# Refining a nanobody against the flagellar protein FliS

The starting design is a 122-residue nanobody that lies against a helical face of the bacterial flagellar protein FliS. All structures and binding outcomes described here are computed, not measured.

Target sequence: MKTSQAIMAFSQSEKVKTSLICASQSLELLAGMPFTEKEGAQKVIRMNIEMMRQEIQLARNLTGDELWDEIEKNISRAVVMIDSGVAPEAVVHLTQALSQVTSIGHRSMTVLKEEGLL

Starting design: QVQLVESGGGVVQPGRSLRLSCAASGFTSNIHLLGWYRQAPGKQRELVASILIRLRYINYADSVKGRFTISRDNSKNTMYLQMNSLKPEDTAVYYCATLEIFPEILDPIWHWGQGTQVTVSS

This is the structural model for those sequences.
């Protein structure tokens, strides 16, 4: 992995990791909300996930790592579940994506530490 | 510190059953997921079954639905995977896993056991 790619992979993995955690926590809040308030919360969560998909696409373009394509697939599955009203299954897919993003972050962080940049 | 120890793996004939156990210690209140993953030679690690703790939601991979059952004994801090109707395709190293999420710092921490080999040979 080139140093420039490691910098980009680390930066994007941290952004997406944070977004995944926020989305998962927000969906847990949604599950506990009164029935009459769920629609509004779902729309806000949906918008935040769409913003995260833009960061995933940027990470794919900047690094060329095909694992970002698999991450995107899990985000798409999560969106289908949210739109279908099945928040727990959406969290399953977001957690799978989190595992993959964490793997990218660990690899890139190792490279940067070995080069004295972290 | 979280520690996970798997047991119950072995060599069995197709169609037989095995029960895996995962003894866990050192958990905090930040547990998001308890699960079983597996990795066959030359393949990526894949989810087999999981429990999303706060949502009380159990998920299974399509390849194991109806054959495998995840459960836990809260009094023993032990998670189980009952594997029935085993197939050669189930041959893999099985890992117990947990995910803690610390919301204050938005940090996920994965914990993995050392793995237990399951071999289903015809």
């Amino acid at each position: 992995m080139k140093t420039s790619q490691a910098i980009m992979a680390f930066s994007q993995s941290e952004k997406v990791k944070t977004s995944l955690i926020c989305a998962s926590q927000s969906l847990e809040l949604l599950a506990g909300m009164p029935f009459t308030e769920k629609e509004g919360a779902q729309k806000v969560i949906r918008m935040n996930i769409e913003m995260m998909r833009q960061e995933i696409q940027l990470a794919r373009n900047l690094t060329g790592d095909e694992l970002w394509d698999e991450i995107e697939k899990n985000i798409s599955r999560a969106v289908v579940m949210i739109d279908s009203g099945v928040a727990p299954e959406a969290v399953v897919h977001l957690t799978q994506a989190l595992s993959q993003v964490t793997s990218i972050g660990h690899r890139s962080m190792t490279v940067l530490k070995e080069e004295g940049l972290l | 510190q979280v520690q996970l120890v798997e047991s119950g793996g072995g060599v069995v004939q197709p169609g037989r059953s095995l029960r895996l156990s995962c003894a866990a210690s050192g958990f905090t209140s930040n547990i998001h997921l308890l699960g079983w993953y597996r990795q066959a030679p030359g393949k990526q690690r894949e989810l087999v079954a999981s429990i999303l703790i706060r949502l009380r939601y159990i998920n299974y991979a399509d390849s194991v639905k109806g054959r495998f059952t995840i459960s836990r004994d809260n009094s023993k801090n032990t998670m189980y995977l009952q594997m029935n109707s085993l197939k050669p395709e189930d041959t893999a190293v099985y890992y117990c896993a947990t995910l803690e999420i610390f919301p204050e710092i938005l940090d996920p921490i994965w914990h993995w056991g050392q793995g237990t080999q399951v071999t289903v040979s015809s």

Residues are numbered sequentially along each chain, not by an antibody scheme. In the binder's CDR1 loop, His32 hydrogen-bonds to target Glu28 and Thr95. In CDR2, Leu52, Leu55, Tyr57 and Asn59 cover a largely nonpolar patch around target Pro88, Val91 and Val92, while binder Arg54 forms a salt bridge with target Glu28. In CDR3, Ile101, Leu106 and Pro108 gather around target Ile21, and binder Trp110 rests on target Ser99.

## 1. Leu99Asn

Problem: Binder Leu99, in CDR3, only grazes target Thr95 and Leu98. What happens when it becomes a polar asparagine?

Solution: The variant ranks far worse than the starting design, and its placement on FliS is uncertain. Leucine may support the loop or cover a nonpolar spot where an amide would lack hydrogen-bond partners.

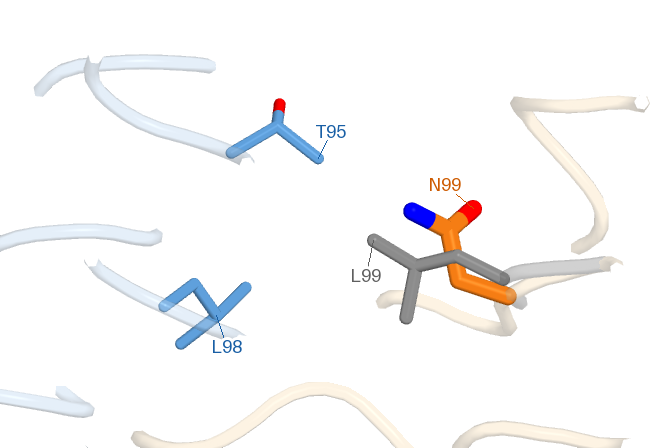
Leu99Asn, overlaid on the earlier pose, with the old side chain gray, the new one orange, and target Thr95 and Leu98 blue. Only one of the repeated predictions is pictured each time, with dashes for its possible hydrogen bonds; a bond that most other predictions lack is treated as absent in the text.

## 2. Pro108Ala

Problem: Binder Pro108, in CDR3, sits against target Lys17, Ile21 and Leu98. How does the smaller alanine fare?

Solution: It comes out ahead and becomes the best design so far. Alanine keeps the contacts with target Ile21 and Leu98. Elsewhere, binder Leu33 meets target Thr95, binder Tyr37 hydrogen-bonds to target Gln96, and binder His32 trades its hydrogen-bond partners for target Gln25. Removing proline's backbone constraint may let the nanobody settle differently.

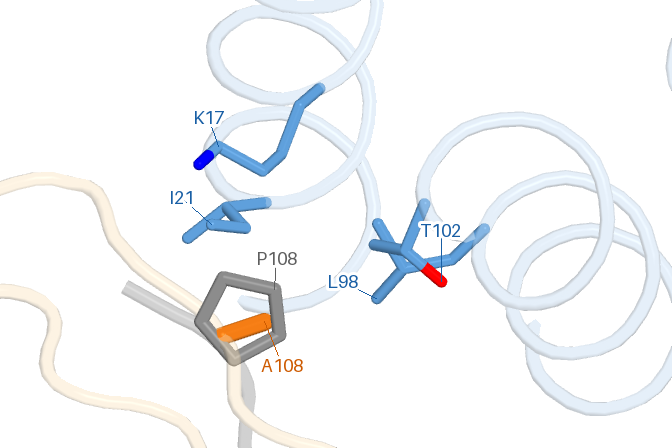
Pro108Ala beside target Lys17, Ile21, Leu98 and Thr102.

## 3. Leu55Ile

Problem: Binder Leu55, in CDR2, nestles among target Glu28, Pro88 and Val91. What does its isomer isoleucine do there?

Solution: This is a far poorer predicted binder, with no reliable docking arrangement. Isoleucine branches nearer the backbone, so the site probably depends on shape as well as hydrophobicity.

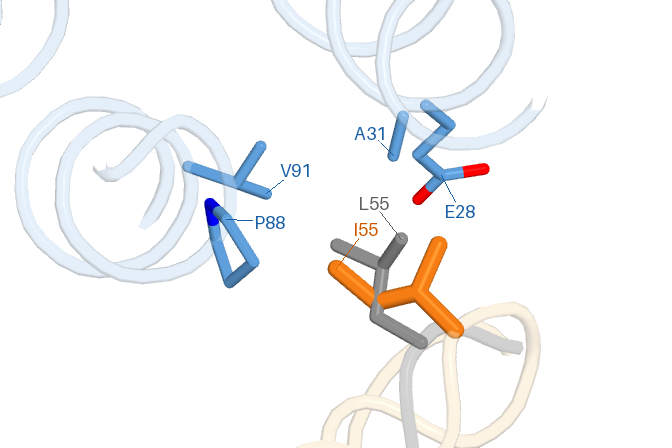
Leu55Ile among target Glu28, Ala31, Pro88 and Val91.

## 4. Trp110Thr

Problem: Binder Trp110, in CDR3, leans on target Ser99. How does a small, polar threonine compare?

Solution: The variant ranks worse. Threonine hydrogen-bonds to target Ser99, but binder Leu33 and Tyr37 lose their links to target Thr95 and Gln96. A hydrogen bond that competes with water may not repay the loss of nonpolar surface.

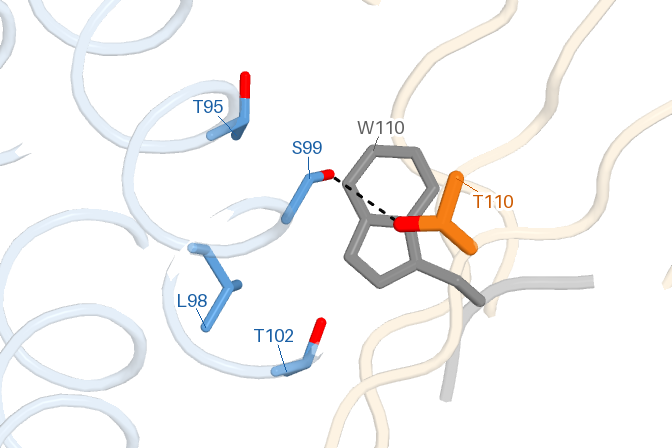
Trp110Thr with target Thr95, Leu98, Ser99 and Thr102.

## 5. Asn59Asp

Problem: Binder Asn59, in CDR2, touches target Val92. What follows from aspartate, similar in shape but negatively charged?

Solution: It falls far behind in the prediction, and no dependable pose emerges. Burying a charge against valine is probably costly, and target Glu89 in the same patch may add repulsion.

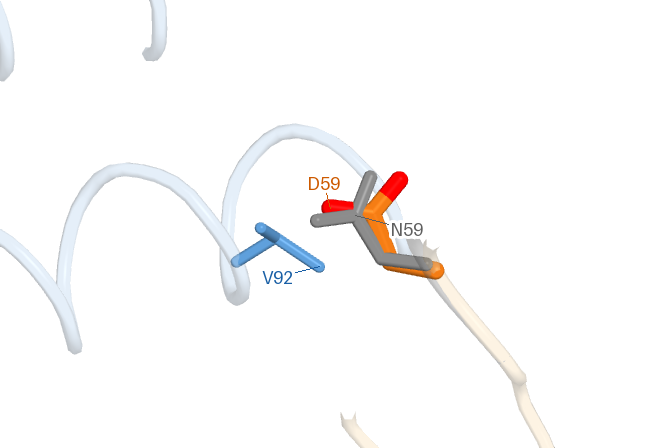
Asn59Asp next to target Val92.

## 6. Leu33Glu and Ala108Pro

Problem: Binder Leu33, in CDR1, contacts target Thr95, and binder Ala108 contacts target Ile21 and Leu98. What if the first becomes glutamate and the second returns to proline?

Solution: The pair ranks far worse and cannot be placed with confidence. Proline undoes an earlier gain, and glutamate may bury a charge, but their separate shares are unknown.

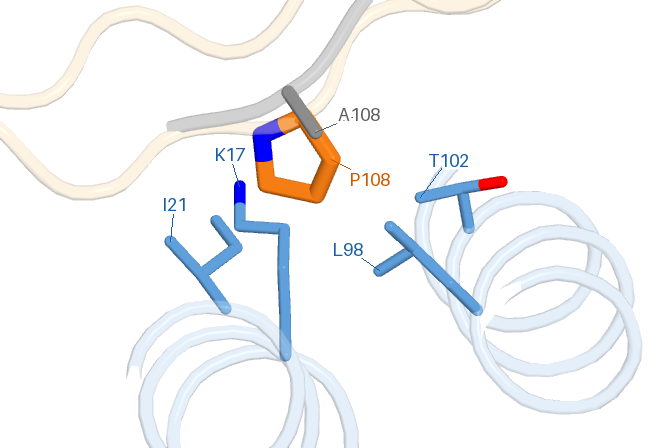
Ala108Pro, overlaid on the earlier pose, near target Lys17, Ile21 and Leu98.

## 7. Pro103Lys and Trp110Arg

Problem: In CDR3, Pro103 brushes target Gln25, and binder Trp110 lies on target Ser99. How do positively charged lysine and arginine do in their places?

Solution: The result is a far poorer predicted binder whose position is unresolved. Arginine may be ill suited to the surface near target Leu98, or losing proline may loosen the loop; neither mutation is tested alone.

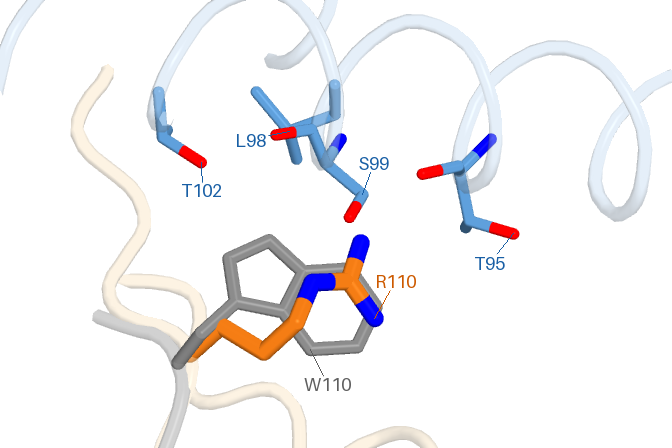
Trp110Arg, overlaid on the earlier pose, near target Thr95, Leu98 and Ser99.

## 8. Tyr57Asn

Problem: Binder Tyr57, in CDR2, covers target Pro88, Glu89 and Val92 and hydrogen-bonds to that glutamate. What changes with the shorter asparagine?

Solution: This variant ranks far worse. Asparagine reaches only target Pro88, and binder Ala108 slips off target Leu98. Tyrosine seems to do two jobs, covering nonpolar surface with its ring while reaching a polar partner.

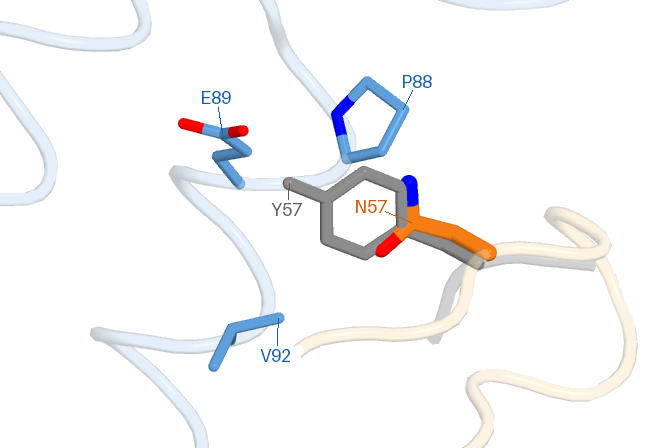
Tyr57Asn facing target Pro88, Glu89 and Val92.

## 9. Trp110Ile

Problem: Binder Trp110 still rests on target Ser99. How does the branched, nonpolar isoleucine compare?

Solution: The two rank about level, so tryptophan stays. Isoleucine keeps the serine contact, and binder Ile101 picks up target Leu98. Set beside the threonine result, this suggests that nonpolar character matters here more than tryptophan's full bulk.

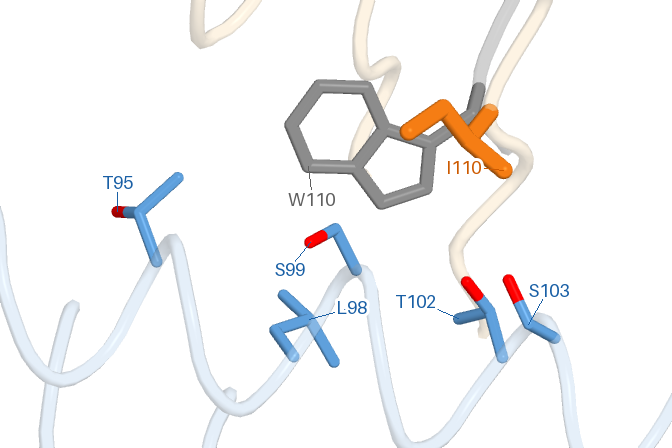
Trp110Ile with target Thr95, Leu98, Ser99, Thr102 and Ser103.

## 10. Trp110Phe

Problem: What if binder Trp110, against target Ser99, exchanges its double ring for phenylalanine's single one?

Solution: The variant is a better predicted binder and becomes the best design so far, carrying Pro108Ala and Trp110Phe. The ring spans target Thr95, Leu98 and Ser99. It probably fits this helix more closely, enough to outweigh the loss of hydrogen bonds from binder His32 and Tyr37.

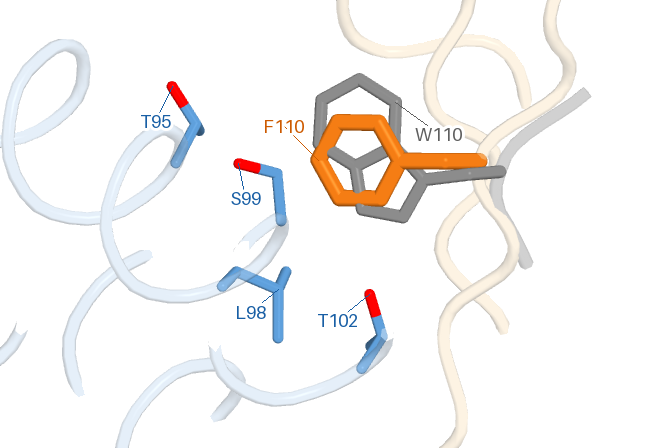
Trp110Phe alongside target Thr95, Leu98, Ser99 and Thr102.

## 11. Leu33Phe and Pro103Arg

Problem: Binder Leu33 sits on target Thr95, while binder Pro103 hardly reaches target Gln25. What do the larger phenylalanine and arginine bring?

Solution: Together they rank better, and both are carried forward. Phenylalanine keeps the contact with target Thr95, and arginine lies against target Gln25. Binder Tyr37, in the framework, regains its hydrogen bond to target Gln96, and binder Leu52 reaches target Pro88. Fuller packing is a plausible reason, though neither mutation can take sole credit.

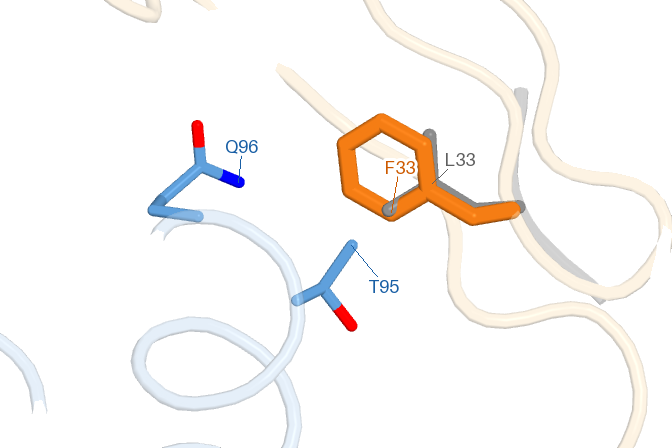
Leu33Phe beside target Thr95 and Gln96.

## 12. Arg54Lys

Problem: Binder Arg54, in CDR2, now only skims target Gln25 and Glu28. What is the effect of lysine, which has the same charge?

Solution: The ranking is essentially unchanged, and arginine stays. Lysine barely reaches target Glu28, so both side chains probably contribute little direct contact in this pose.

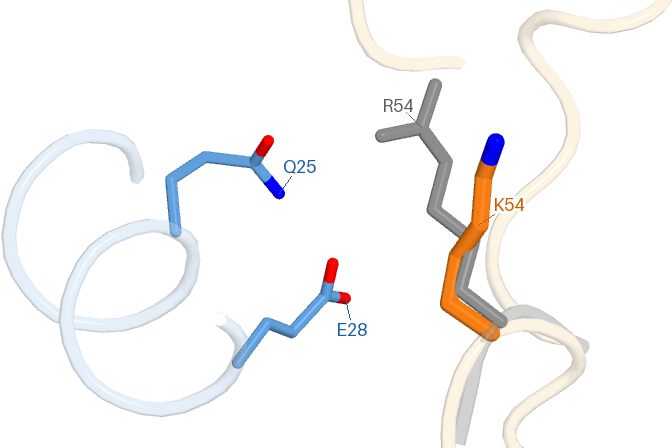
Arg54Lys near target Gln25 and Glu28.

## 13. Ala108Pro

Problem: Binder Ala108 contacts target Ile21 and Leu98. How does proline behave now that other positions have changed?

Solution: It comes out far behind in the prediction. Proline keeps both contacts and adds target Lys17, but that lysine loses its salt bridge to binder Asp107, and binder Leu106 leaves target Thr18. The rigid ring appears to disturb its neighbors in the loop.

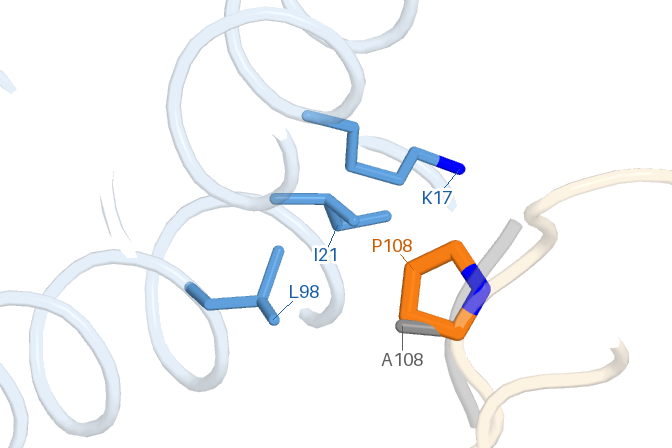
Ala108Pro with target Lys17, Ile21 and Leu98.

## 14. Ile101Leu

Problem: Binder Ile101, in CDR3, lightly touches target Ile21 and Gln25. What happens when leucine shifts the branch point?

Solution: The prediction hardly moves, so isoleucine remains. Leucine and binder Leu106 both settle onto target Ile21 as binder Ala108 comes off it, suggesting that packing is mostly redistributed.

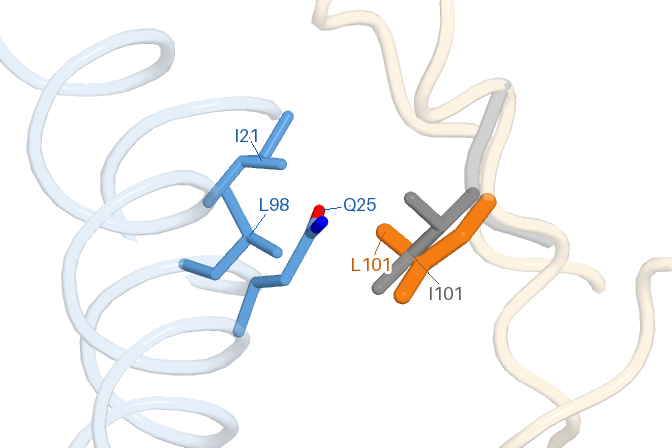
Ile101Leu near target Ile21, Gln25 and Leu98.

## 15. Ala108Pro and Phe110Trp

Problem: Binder Ala108 meets target Ile21 and Leu98, and binder Phe110 covers target Thr95, Leu98 and Ser99. What if both revert to their starting residues?

Solution: The double reversion ranks far worse. Proline again adds target Lys17, while tryptophan exchanges target Leu98 for Thr102. Binder Leu52, Leu99 and Leu106 also lose packing. Proline alone is already very costly, so tryptophan's share is unclear.

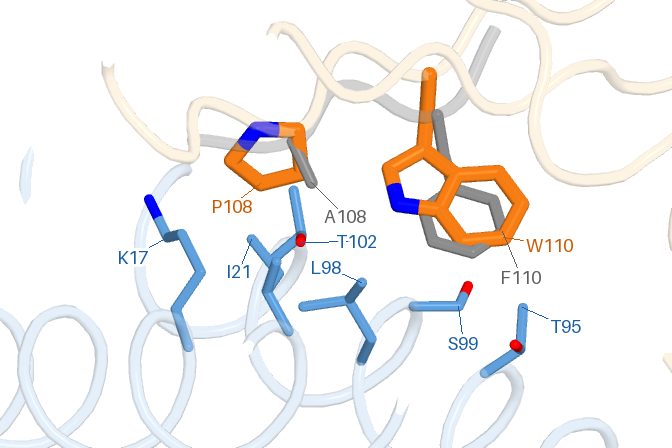
Ala108Pro and Phe110Trp with target Lys17, Ile21, Thr95, Leu98, Ser99 and Thr102.

## 16. Phe110Leu

Problem: Binder Phe110 lies across target Thr95, Leu98 and Ser99. How does leucine, nonpolar but without a ring, perform?

Solution: Leucine makes a far poorer predicted binder. It retains only the serine contact, and a new salt bridge between binder Arg103 and target Glu28 does not compensate. The flat phenyl ring probably covers the helix in a way that a branched chain cannot.

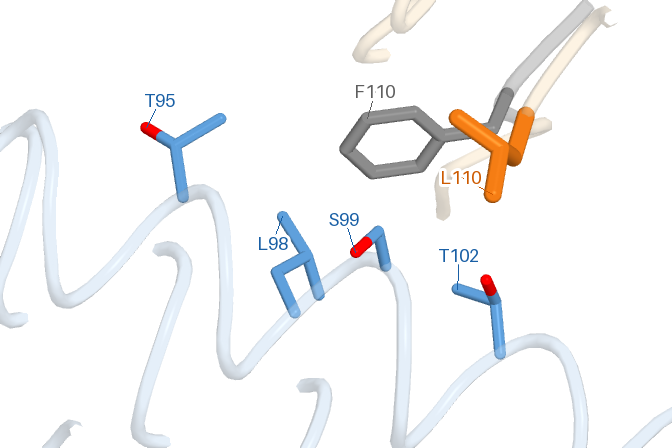
Phe110Leu beside target Thr95, Leu98, Ser99 and Thr102.

## 17. Leu106Ile

Problem: Binder Leu106, in CDR3, rests on target Thr18. What does isoleucine change?

Solution: The variant roughly ties with the best design so far, which keeps leucine. Isoleucine touches target Ile21 as well as Thr18, with no clear benefit. This site seems less sensitive to branching than binder position 55.

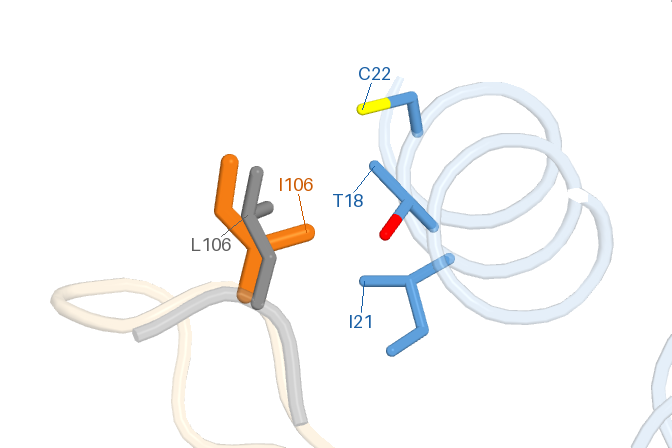
Leu106Ile next to target Thr18, Ile21 and Cys22.

## 18. Leu52Thr and Ala108Met

Problem: Binder Leu52, in CDR2, covers target Pro88, Val91 and Val92, and binder Ala108 touches target Ile21 and Leu98. What results from a smaller threonine at the first site and a longer methionine at the second?

Solution: The pair ranks worse and is not kept. Methionine extends its reach to target Lys17 and Thr102, but threonine only grazes target Glu28, Val91 and Val92. Lost nonpolar packing in CDR2 could explain the decline, as could crowding in CDR3.

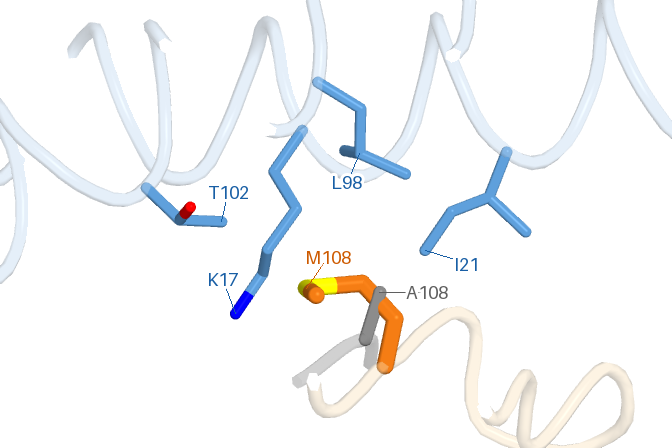
Ala108Met among target Lys17, Ile21, Leu98 and Thr102.

## The final design

The overall best is variant 11, which carries Leu33Phe, Pro103Arg, Pro108Ala and Trp110Phe. It ranks far better than the starting design, and its interface is predicted with confidence.

Final sequence: QVQLVESGGGVVQPGRSLRLSCAASGFTSNIHFLGWYRQAPGKQRELVASILIRLRYINYADSVKGRFTISRDNSKNTMYLQMNSLKPEDTAVYYCATLEIFREILDAIFHWGQGTQVTVSS

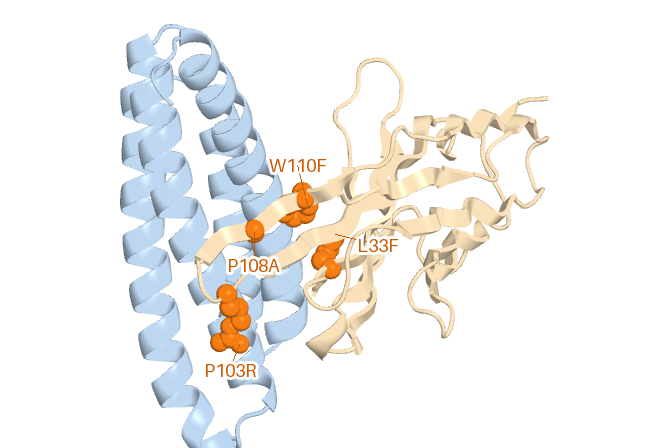
The whole final complex, with FliS pale blue, the nanobody pale orange, and side chains that differ from the start as orange spheres.

## What FliS wants from a binder

The predictions favor closely fitted, largely nonpolar contact in two areas. Around target Pro88, Val91 and Val92, they prefer leucine's shape at binder position 55, tyrosine at 57 and neutral asparagine over aspartate at 59. Binder Leu52 covers the same patch, though it is never varied alone.

Across target Ile21, Thr95, Leu98 and Ser99, they favor a small alanine at binder position 108, a phenyl ring at 110 and nonpolar leucine at 99. Binder Phe33 and Arg103 are favored as a pair. Polar links complete the modelled interface, joining binder Tyr37 to target Gln96, binder Tyr57 to target Glu89 and binder Asp107 to target Lys17. The conservative swaps at binder positions 54, 101 and 106 make little difference.

The predictions argue against proline at 108, isoleucine at 55, a negative charge at 59, and small polar side chains at 57, 99 or 110. An added hydrogen bond or salt bridge does not ensure a better predicted binder when nonpolar packing is lost along the way.